# Reading a minibinder interface on an EthD family reductase

Our starting design is a minibinder of 75 residues, and it has no confidently predicted position on its target, an EthD family reductase from Actinomycetes.

Target sequence, possibly a single domain of the protein: MYNLIIVSSKPSDWTHEEFIQWWRGPHAEATMKIPGLRSWRQIEIDRAFDERSEDWDGVSLLSFDSSEAADRAFASEQWKDAVAQVGEMRGRRLAFLGEEVVRVPDAAAQGLAL

Starting binder: MFFFFFFGLRILSVRRISRGRRLYRVRLEDRSGRRYAVFYDVDTDRIYFFFRSSRSLSPALERAIARLLRRYFSQ

Co-folded model of the target and the binder:
């Protein structure tokens, strides 16, 4: 799987609760139409792991079959529309692209008939 | 800042948060001083209440919020 990883913080004039309310609600609805998207997970950050870590609010994990599939998705009108709707959220953001190696697969990812 | 209560609520602030939609963050206060934040899509008449951090609101409070938002955005 080829992944887009986005780490987000709320704008300073928002509460964490308000940001998560937007992020899981209207934001999520705007972004779910991206073509080639194999999975999308949102992780609300509860707290930093330790004192060396910065505080953040949420992580989005978008998975594609390949880097080529991801590039087609990013060129799509659906992607442009989703990005345009996020522009009012001016918090910090980190975004990374990379290929995953699965070490311990989950049952759903194995396609198990359970 | 809005001074007047309607339906037991007053609007504290309204902010458009999307360029592609008429989507607004609305901060509200009731007569006891309890505060709420909701998102309202004007074009679809849809209000987002359902996050655990917004808690499950009583049906009466949800109706009051909806009446207030429709009144405010119809003017």
């Amino acid at each position: 799987m080829y992944n887009l990883i986005i780490v987000s913080s709320k704008p300073s004039d928002w509460t964490h609760e308000e940001f998560i309310q937007w992020w899981r609600g209207p934001h999520a609805e705007a972004t779910m139409k991206i073509p080639g998207l194999r999975s999308w997970r949102q992780i609300e950050i509860d707290r930093a792991f330790d004192e060396r870590s910065e505080d953040w609010d949420g992580v989005s994990l978008l998975s594609f079959d390949s880097s080529e599939a991801a590039d087609r998705a990013f060129a799509s009108e659906q992607w442009k529309d989703a990005v345009a709707q996020v522009g009012e959220m001016r918090g910090r953001r980190l975004a990374f692209l990379g290929e995953e190696v699965v070490r311990v697969p989950d049952a759903a990812a194995q396609g198990l008939a359970l | 800042m809005f001074f007047f209560f309607f339906f037991g609520l007053r609007i504290l602030s309204v902010r458009r948060i999307s360029r592609g939609r008429r989507l607004y963050r609305v901060r509200l206060e009731d007569r006891s001083g309890r505060r709420y934040a909701v998102f309202y899509d004007v074009d679809t008449d849809r209000i987002y209440f359902f996050f655990r951090s917004s808690r499950s609101l009583s049906p009466a409070l949800e109706r009051a919020i909806a009446r207030l938002l429709r009144r405010y955005f119809s003017q």

Every structure and binding outcome here is a computed prediction, with no affinity measurements behind it. Each trial edits the binder and is compared with the current lead, the best design so far. Because edits come in pairs, explanations are inferences.

## 1. Arg46Lys + Phe50Ser

If you make Arg46Lys + Phe50Ser, predicted binding goes up. The binder now has a defined pose, in which Lys46, on its fourth strand, forms a salt bridge with target Glu29. Ser50, in a loop, only grazes target Gln21. The charge pairing is attractive, but arginine is positive too, and without an earlier pose we cannot say which edit helps. Both carry forward.

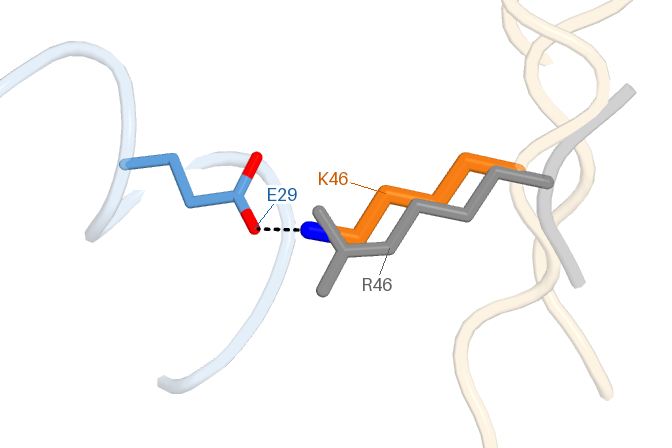
Arg46Lys beside target Glu29, with the old side chain gray, the new one orange and target residues blue. In every panel, a dashed line is a polar contact in that particular model; the description keeps to bonds found in a majority of the models.

## 2. Ile17Val + Gly20Arg

The modelled interface with Ile17Val + Gly20Arg is likely better than that of the current lead. Both positions lie in a binder loop. Valine keeps isoleucine's contact with target Trp14 but trades Trp22 for Met89. Where glycine hardly reached target Ala84, Arg20 packs against it and pairs with Asp81. That added charge pair plausibly outweighs binder Arg21 losing its hydrogen bond to the backbone of target Pro26. This becomes the current lead.

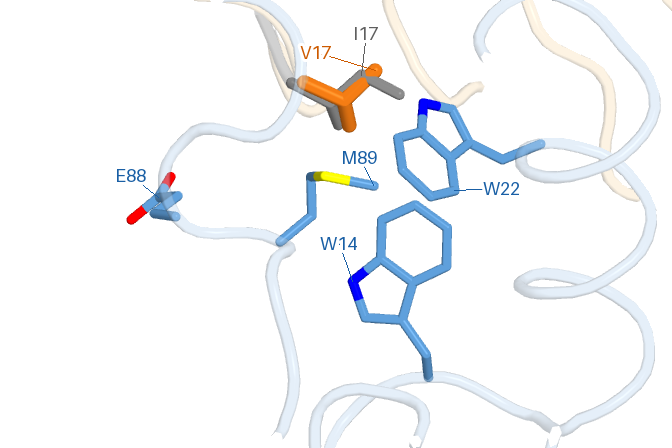
Ile17Val with target Trp14, Trp22, Glu88 and Met89.

## 3. Tyr48Trp + Arg55Val

The way I read the prediction, Tyr48Trp + Arg55Val is a non-event for binding. On the fourth strand, tryptophan reproduces tyrosine's contacts: packing against target Gly25, Pro26 and Glu29, a hydrogen bond to Glu29, and a backbone hydrogen bond to Gln21. Both side chains offer a flat ring and a hydrogen-bond donor. Loop position 55 gives up only a faint contact with target Glu17. The current lead stays.

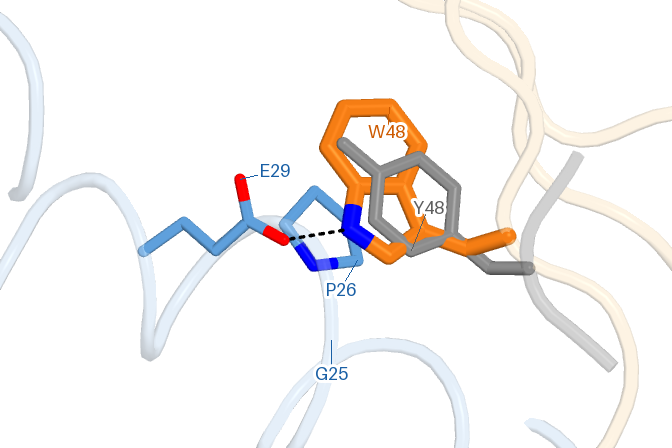
Tyr48Trp with target Gly25, Pro26 and Glu29.

## 4. Arg20Asn + Phe49Leu

With Arg20Asn + Phe49Leu, the binder is expected to bind less tightly. Asparagine still rests on target Ala84 but, being short and neutral, cannot keep the salt bridge with Asp81. Loop position 49 just brushes target Gln21 before and after. The missing charge is the likelier explanation, and neither edit is kept.

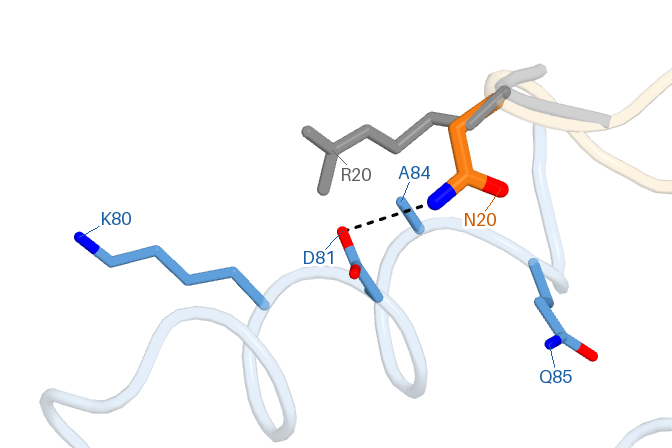
Arg20Asn with target Lys80, Asp81, Ala84 and Gln85.

## 5. Arg27Pro + Phe51Met

Make Arg27Pro + Phe51Met, and predicted binding drops sharply. The binder no longer settles into a reliable pose. In the current lead, Arg27 on the second strand pairs with target Glu18 and hydrogen-bonds to the backbone of Asp13, while loop residue Phe51 lies against target Arg24 and Gly25. Proline removes the charge and, lacking a backbone NH, may also disrupt the strand. We discard the pair.

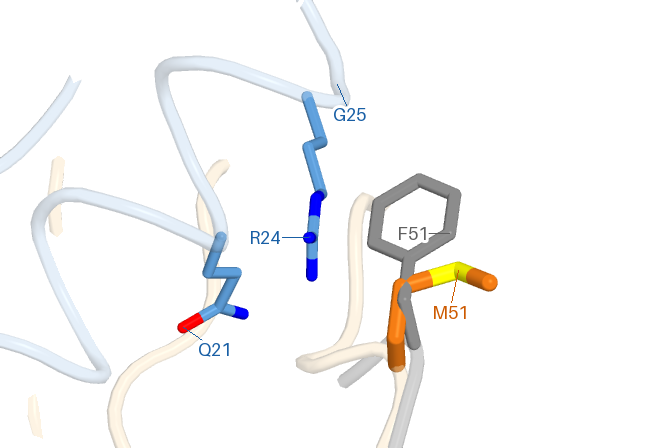
Phe51Met with target Gln21, Arg24 and Gly25.

## 6. Arg21Gly + Arg27Gln

Arg21Gly + Arg27Gln gives a predicted interface likely worse than that of the current lead. Loop position 21 loses its packing and hydrogen bond with target Gln85. Gln27 only skims target Glu18, with neither the salt bridge nor the bond to Asp13. Glutamine is polar, but seems a poor substitute for arginine beside these acids. Either loss could matter, and the current lead stands.

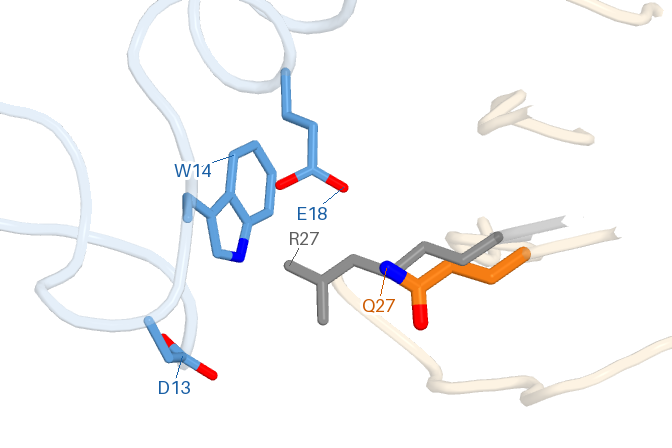
Arg27Gln with target Asp13, Trp14 and Glu18.

## 7. Val17Ile + Phe51Glu

As I see it, Val17Ile + Phe51Glu is a predicted gain for binding. Restoring isoleucine brings back packing on target Trp22 in place of Met89, while Trp14 stays in contact. Glu51 keeps phenylalanine's contact with target Arg24 but leaves Gly25. An acid suits that positive neighbor, although no salt bridge appears.

Elsewhere, binder Arg20 gains a salt bridge with target Glu77, and binder Phe39 and Lys46 gain packing on target Pro26 and Glu29, respectively. Binder Arg21 lets go of target Gln85, and binder Arg25 loses its salt bridge with target Glu18. The benefit may come from this wider resettling. Both edits enter the current lead.

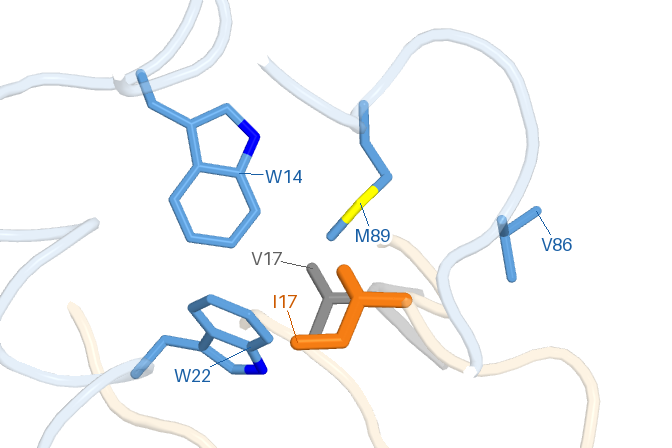
Val17Ile with target Trp14, Trp22, Val86 and Met89.

## 8. Arg20Ile + Leu23Met

With Arg20Ile + Leu23Met, expect much weaker binding. Isoleucine packs on target Ala84 and Gln85 but forfeits arginine's salt bridges with Glu77 and Asp81. On the second strand, methionine contacts target Pro26 just as leucine did. Hydrophobic packing at position 20 apparently cannot replace charge pairing, and the packing gained by binder Phe39 and Lys46 in trial 7 disappears too. Neither edit stays.

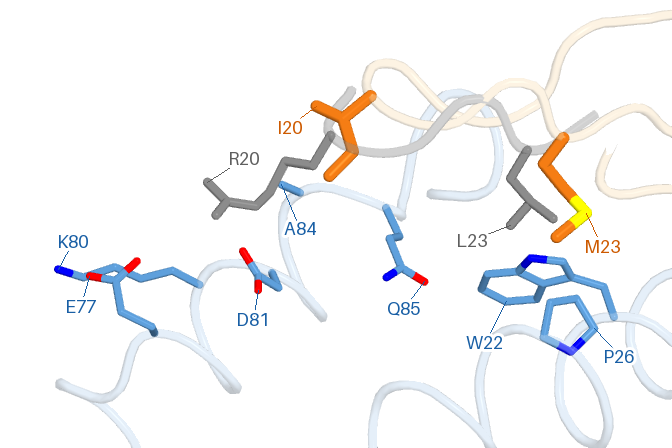
Arg20Ile + Leu23Met with target Pro26, Glu77, Asp81, Ala84 and Gln85.

## 9. Arg15His + Tyr48Val

If you make Arg15His + Tyr48Val, predicted binding falls steeply, and the pose becomes uncertain. Arg15, on the first strand, had paired with target Asp13; histidine is shorter and mostly neutral. Valine offers neither tyrosine's broad ring over target Gly25 and Pro26 nor its hydroxyl for Glu29. Two anchors may be weakened at once. The current lead is unchanged.

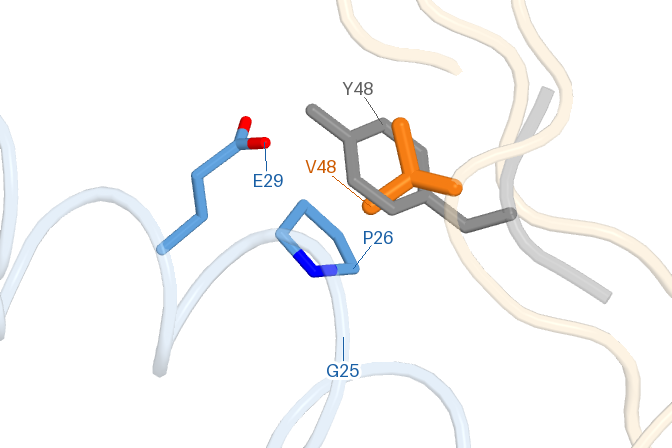
Tyr48Val, laid onto the earlier design's pose, with target Gly25, Pro26 and Glu29.

## 10. Arg20Tyr + Tyr48Leu

The computed interface for Arg20Tyr + Tyr48Leu is likely far worse than that of the current lead. No dependable pose emerges. Tyr20 has no positive charge for target Glu77 and Asp81, and the Leu48 side chain cannot hydrogen-bond to target Glu29. Together, trials 3, 9 and 10 suggest that position 48 prefers an aromatic donor, though a partner edit confounds each comparison. We drop both edits.

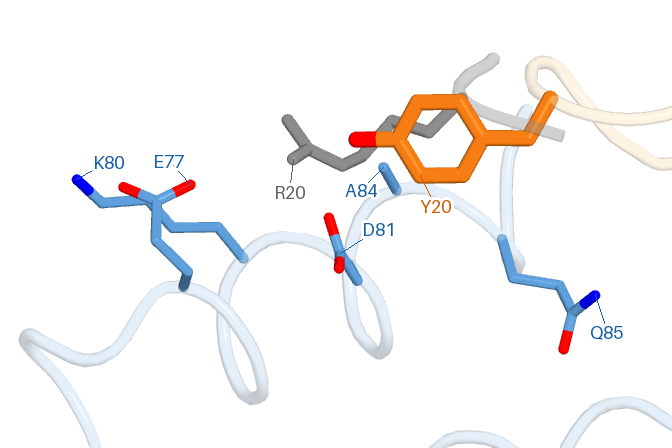
Arg20Tyr with target Glu77, Lys80, Asp81, Ala84 and Gln85.

## 11. Arg21Lys + Arg27Ser

I read Arg21Lys + Arg27Ser as a large predicted loss for binding. Position 21 moves from glancing contacts with target Pro26, Glu29 and Ala30 to packing on Asp81. Ser27 holds no lasting contact, abandoning target Asp13 and Glu18. Binder Arg25 picks up the Glu18 salt bridge, apparently without making up the difference. As in trial 6, position 27 seems to need reach and charge. The pair is set aside.

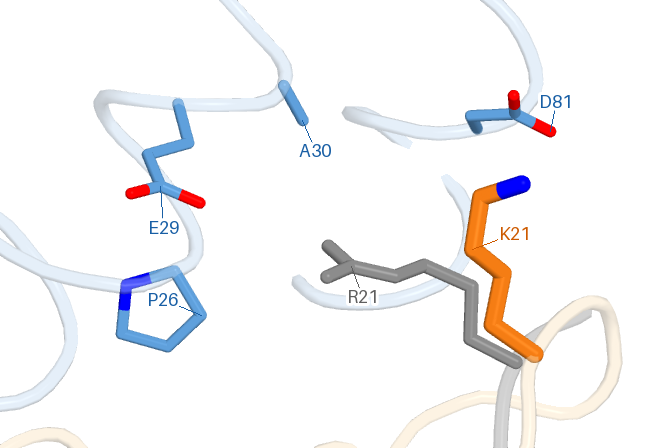
Arg21Lys with target Pro26, Glu29, Ala30 and Asp81.

## 12. Arg19Trp + Phe49Asn

With Arg19Trp + Phe49Asn, the binder is expected to hold less tightly. Arg19, in a binder loop, had lain along target Ala84, Gln85 and Val86 and hydrogen-bonded to the Gln85 backbone. Tryptophan keeps the packing on Gln85 and Val86 but loses the rest, perhaps because its rigid ring places its donor poorly. Position 49 remains marginal against target Gln21. The current lead holds.

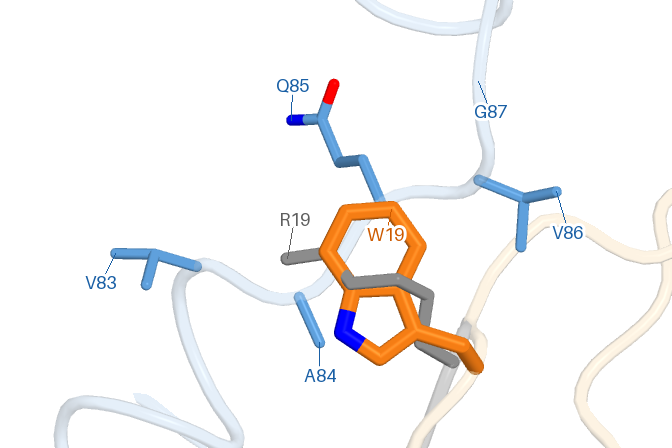
Arg19Trp with target Val83, Ala84, Gln85, Val86 and Gly87.

## 13. Ala37Pro + Lys46Leu

Make Ala37Pro + Lys46Leu, and predicted binding goes far down. On the third strand, proline preserves alanine's packing on target Glu18 and its backbone hydrogen bond to Gln21. Leu46, however, scarcely reaches target Glu29 and cannot form lysine's salt bridge. Binder Arg52 also loses its salt bridge with target Glu17. The contacts point to lost charge pairs, though proline may strain the strand. Neither edit carries forward.

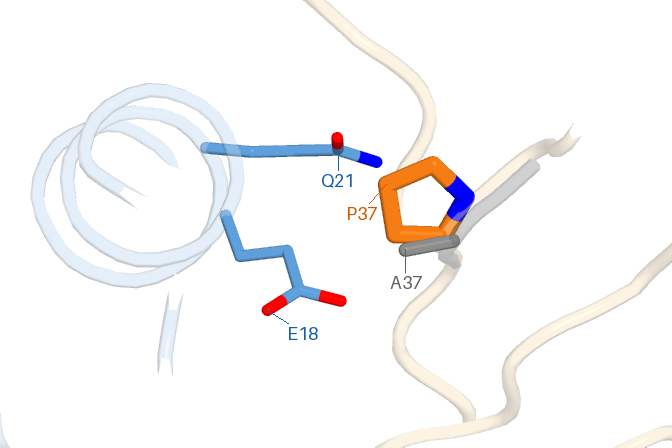
Ala37Pro with target Glu18 and Gln21.

## 14. Tyr48Trp + Phe49Tyr

Tyr48Trp + Phe49Tyr yields a modelled interface likely worse than that of the current lead. Trp48 again keeps the contacts with target Gly25, Pro26 and Glu29, but the backbone hydrogen bond to target Gln21 passes from position 48 to 49. Binder Ser50 leaves target Gln21, and binder Arg52 loses its salt bridge with target Glu17. Since Trp48 was tolerated in trial 3, Tyr49 may be shifting the loop, though the background differs too. We keep the current lead.

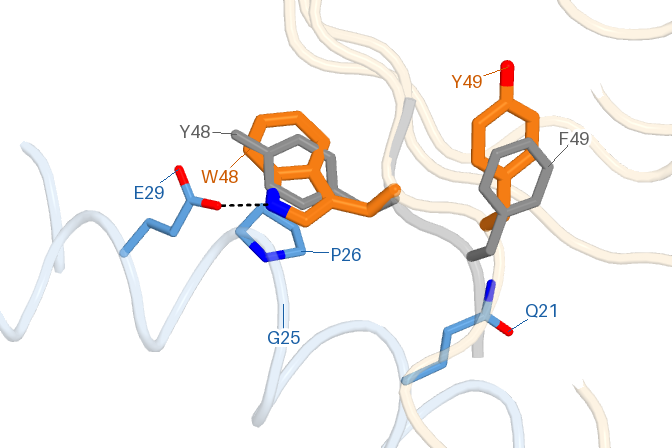
Tyr48Trp + Phe49Tyr with target Gln21, Gly25, Pro26 and Glu29.

## 15. Arg20Gly + Phe39Leu

To my eye, Arg20Gly + Phe39Leu is a heavy predicted loss for binding. The binder's placement becomes unreliable. Glycine removes the side chain that pairs with target Glu77 and Asp81. Phe39, on the third strand, had covered target Trp14, Gln21, Trp22 and Pro26, a patch that leucine may fill less well. The lead from trial 1 held a pose with Gly20, which hints that Leu39 contributes. Both edits are discarded.

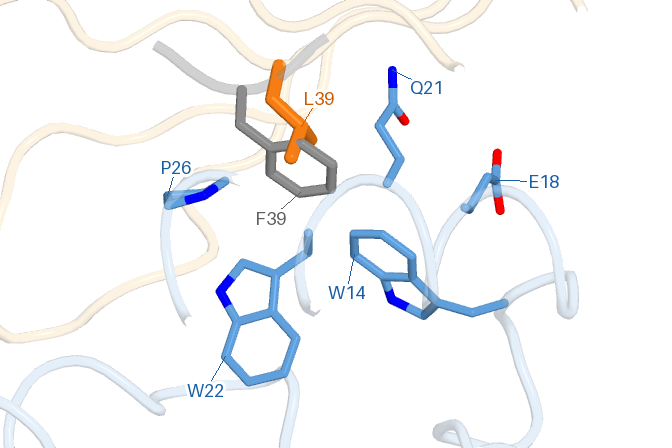
Phe39Leu with target Trp14, Glu18, Gln21, Trp22 and Pro26.

## 16. Arg20Ser + Leu23Lys

With Arg20Ser + Leu23Lys, the binder is expected to bind far less tightly. It has no well-defined pose. Serine cannot replace the salt bridges to target Glu77 and Asp81, and lysine introduces a charge where leucine packed on nonpolar target Pro26. Both changes plausibly mismatch their surroundings, and neither is retained.

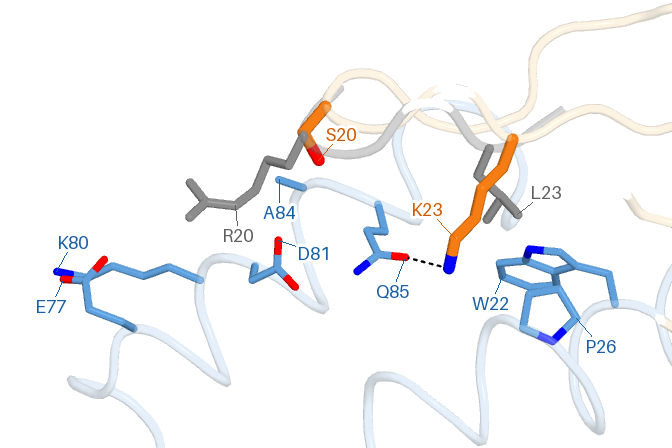
Arg20Ser + Leu23Lys with target Trp22, Pro26, Glu77, Asp81 and Ala84.

## 17. Arg19Ser + Phe49Leu

If you make Arg19Ser + Phe49Leu, predicted binding goes down. Serine merely grazes target Ala84 and Glu88, losing arginine's packing and its hydrogen bond to the Gln85 backbone. Leu49, like phenylalanine, hardly meets target Gln21. Binder Arg55 also loses its salt bridge with target Glu17, and binder Arg21 comes close to the like charge of target Lys33. With trial 12, this suggests that position 19 benefits from a long, flexible donor. The current lead stays.

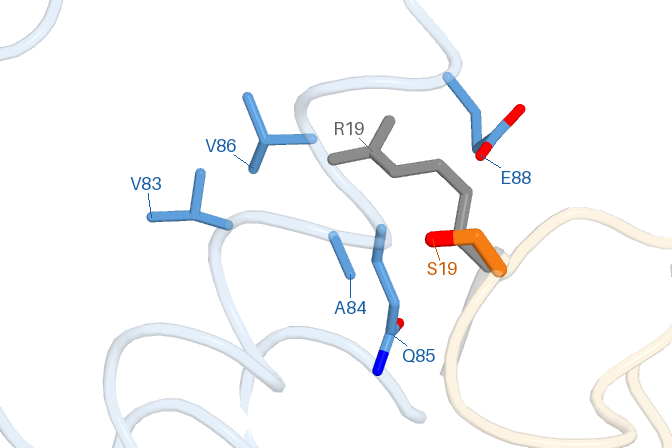
Arg19Ser with target Val83, Ala84, Gln85, Val86 and Glu88.

## What the predictions favor on this target

The best design comes from trial 7. It has a confident modelled interface and is predicted to bind far better than the start. Its net edits are Gly20Arg + Arg46Lys + Phe50Ser + Phe51Glu.

Final binder: MFFFFFFGLRILSVRRISRRRRLYRVRLEDRSGRRYAVFYDVDTDKIYFSERSSRSLSPALERAIARLLRRYFSQ

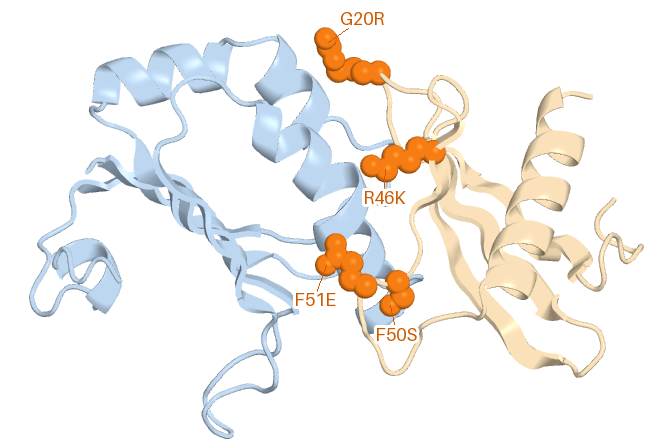
The whole final complex, with the target pale blue, the binder pale orange and side chains that differ from the start as orange spheres.

The predictions favor long, positive binder side chains facing the target's acids. Arg20 pairs with target Glu77 and Asp81, Arg27 with Glu18, Lys46 with Glu29 and Arg15 with Asp13, while Arg52 and Arg55 engage target Glu17. The evidence is most repeated at position 20, where every pair that removes arginine fares worse. Binder Arg19 adds packing and a hydrogen bond to the backbone of target Gln85.

Among these charges, the models favor nonpolar packing: binder Ile17 and Phe39 on target Trp14 and Trp22, and binder Leu23 on target Pro26. Binder position 48 appears to want an aromatic donor, such as tyrosine, that covers target Gly25 and Pro26 and bonds to Glu29. Glu51 fits beside target Arg24.

The predictions discourage neutralizing the salt-bridging residues, shrinking the aromatics at 39 and 48, putting a charge at 23 or placing proline in the strands. Even binder Phe49 deserves caution, since every pair that changes it fares worse despite its faint contact. No edit was tested alone, so these remain inferred preferences.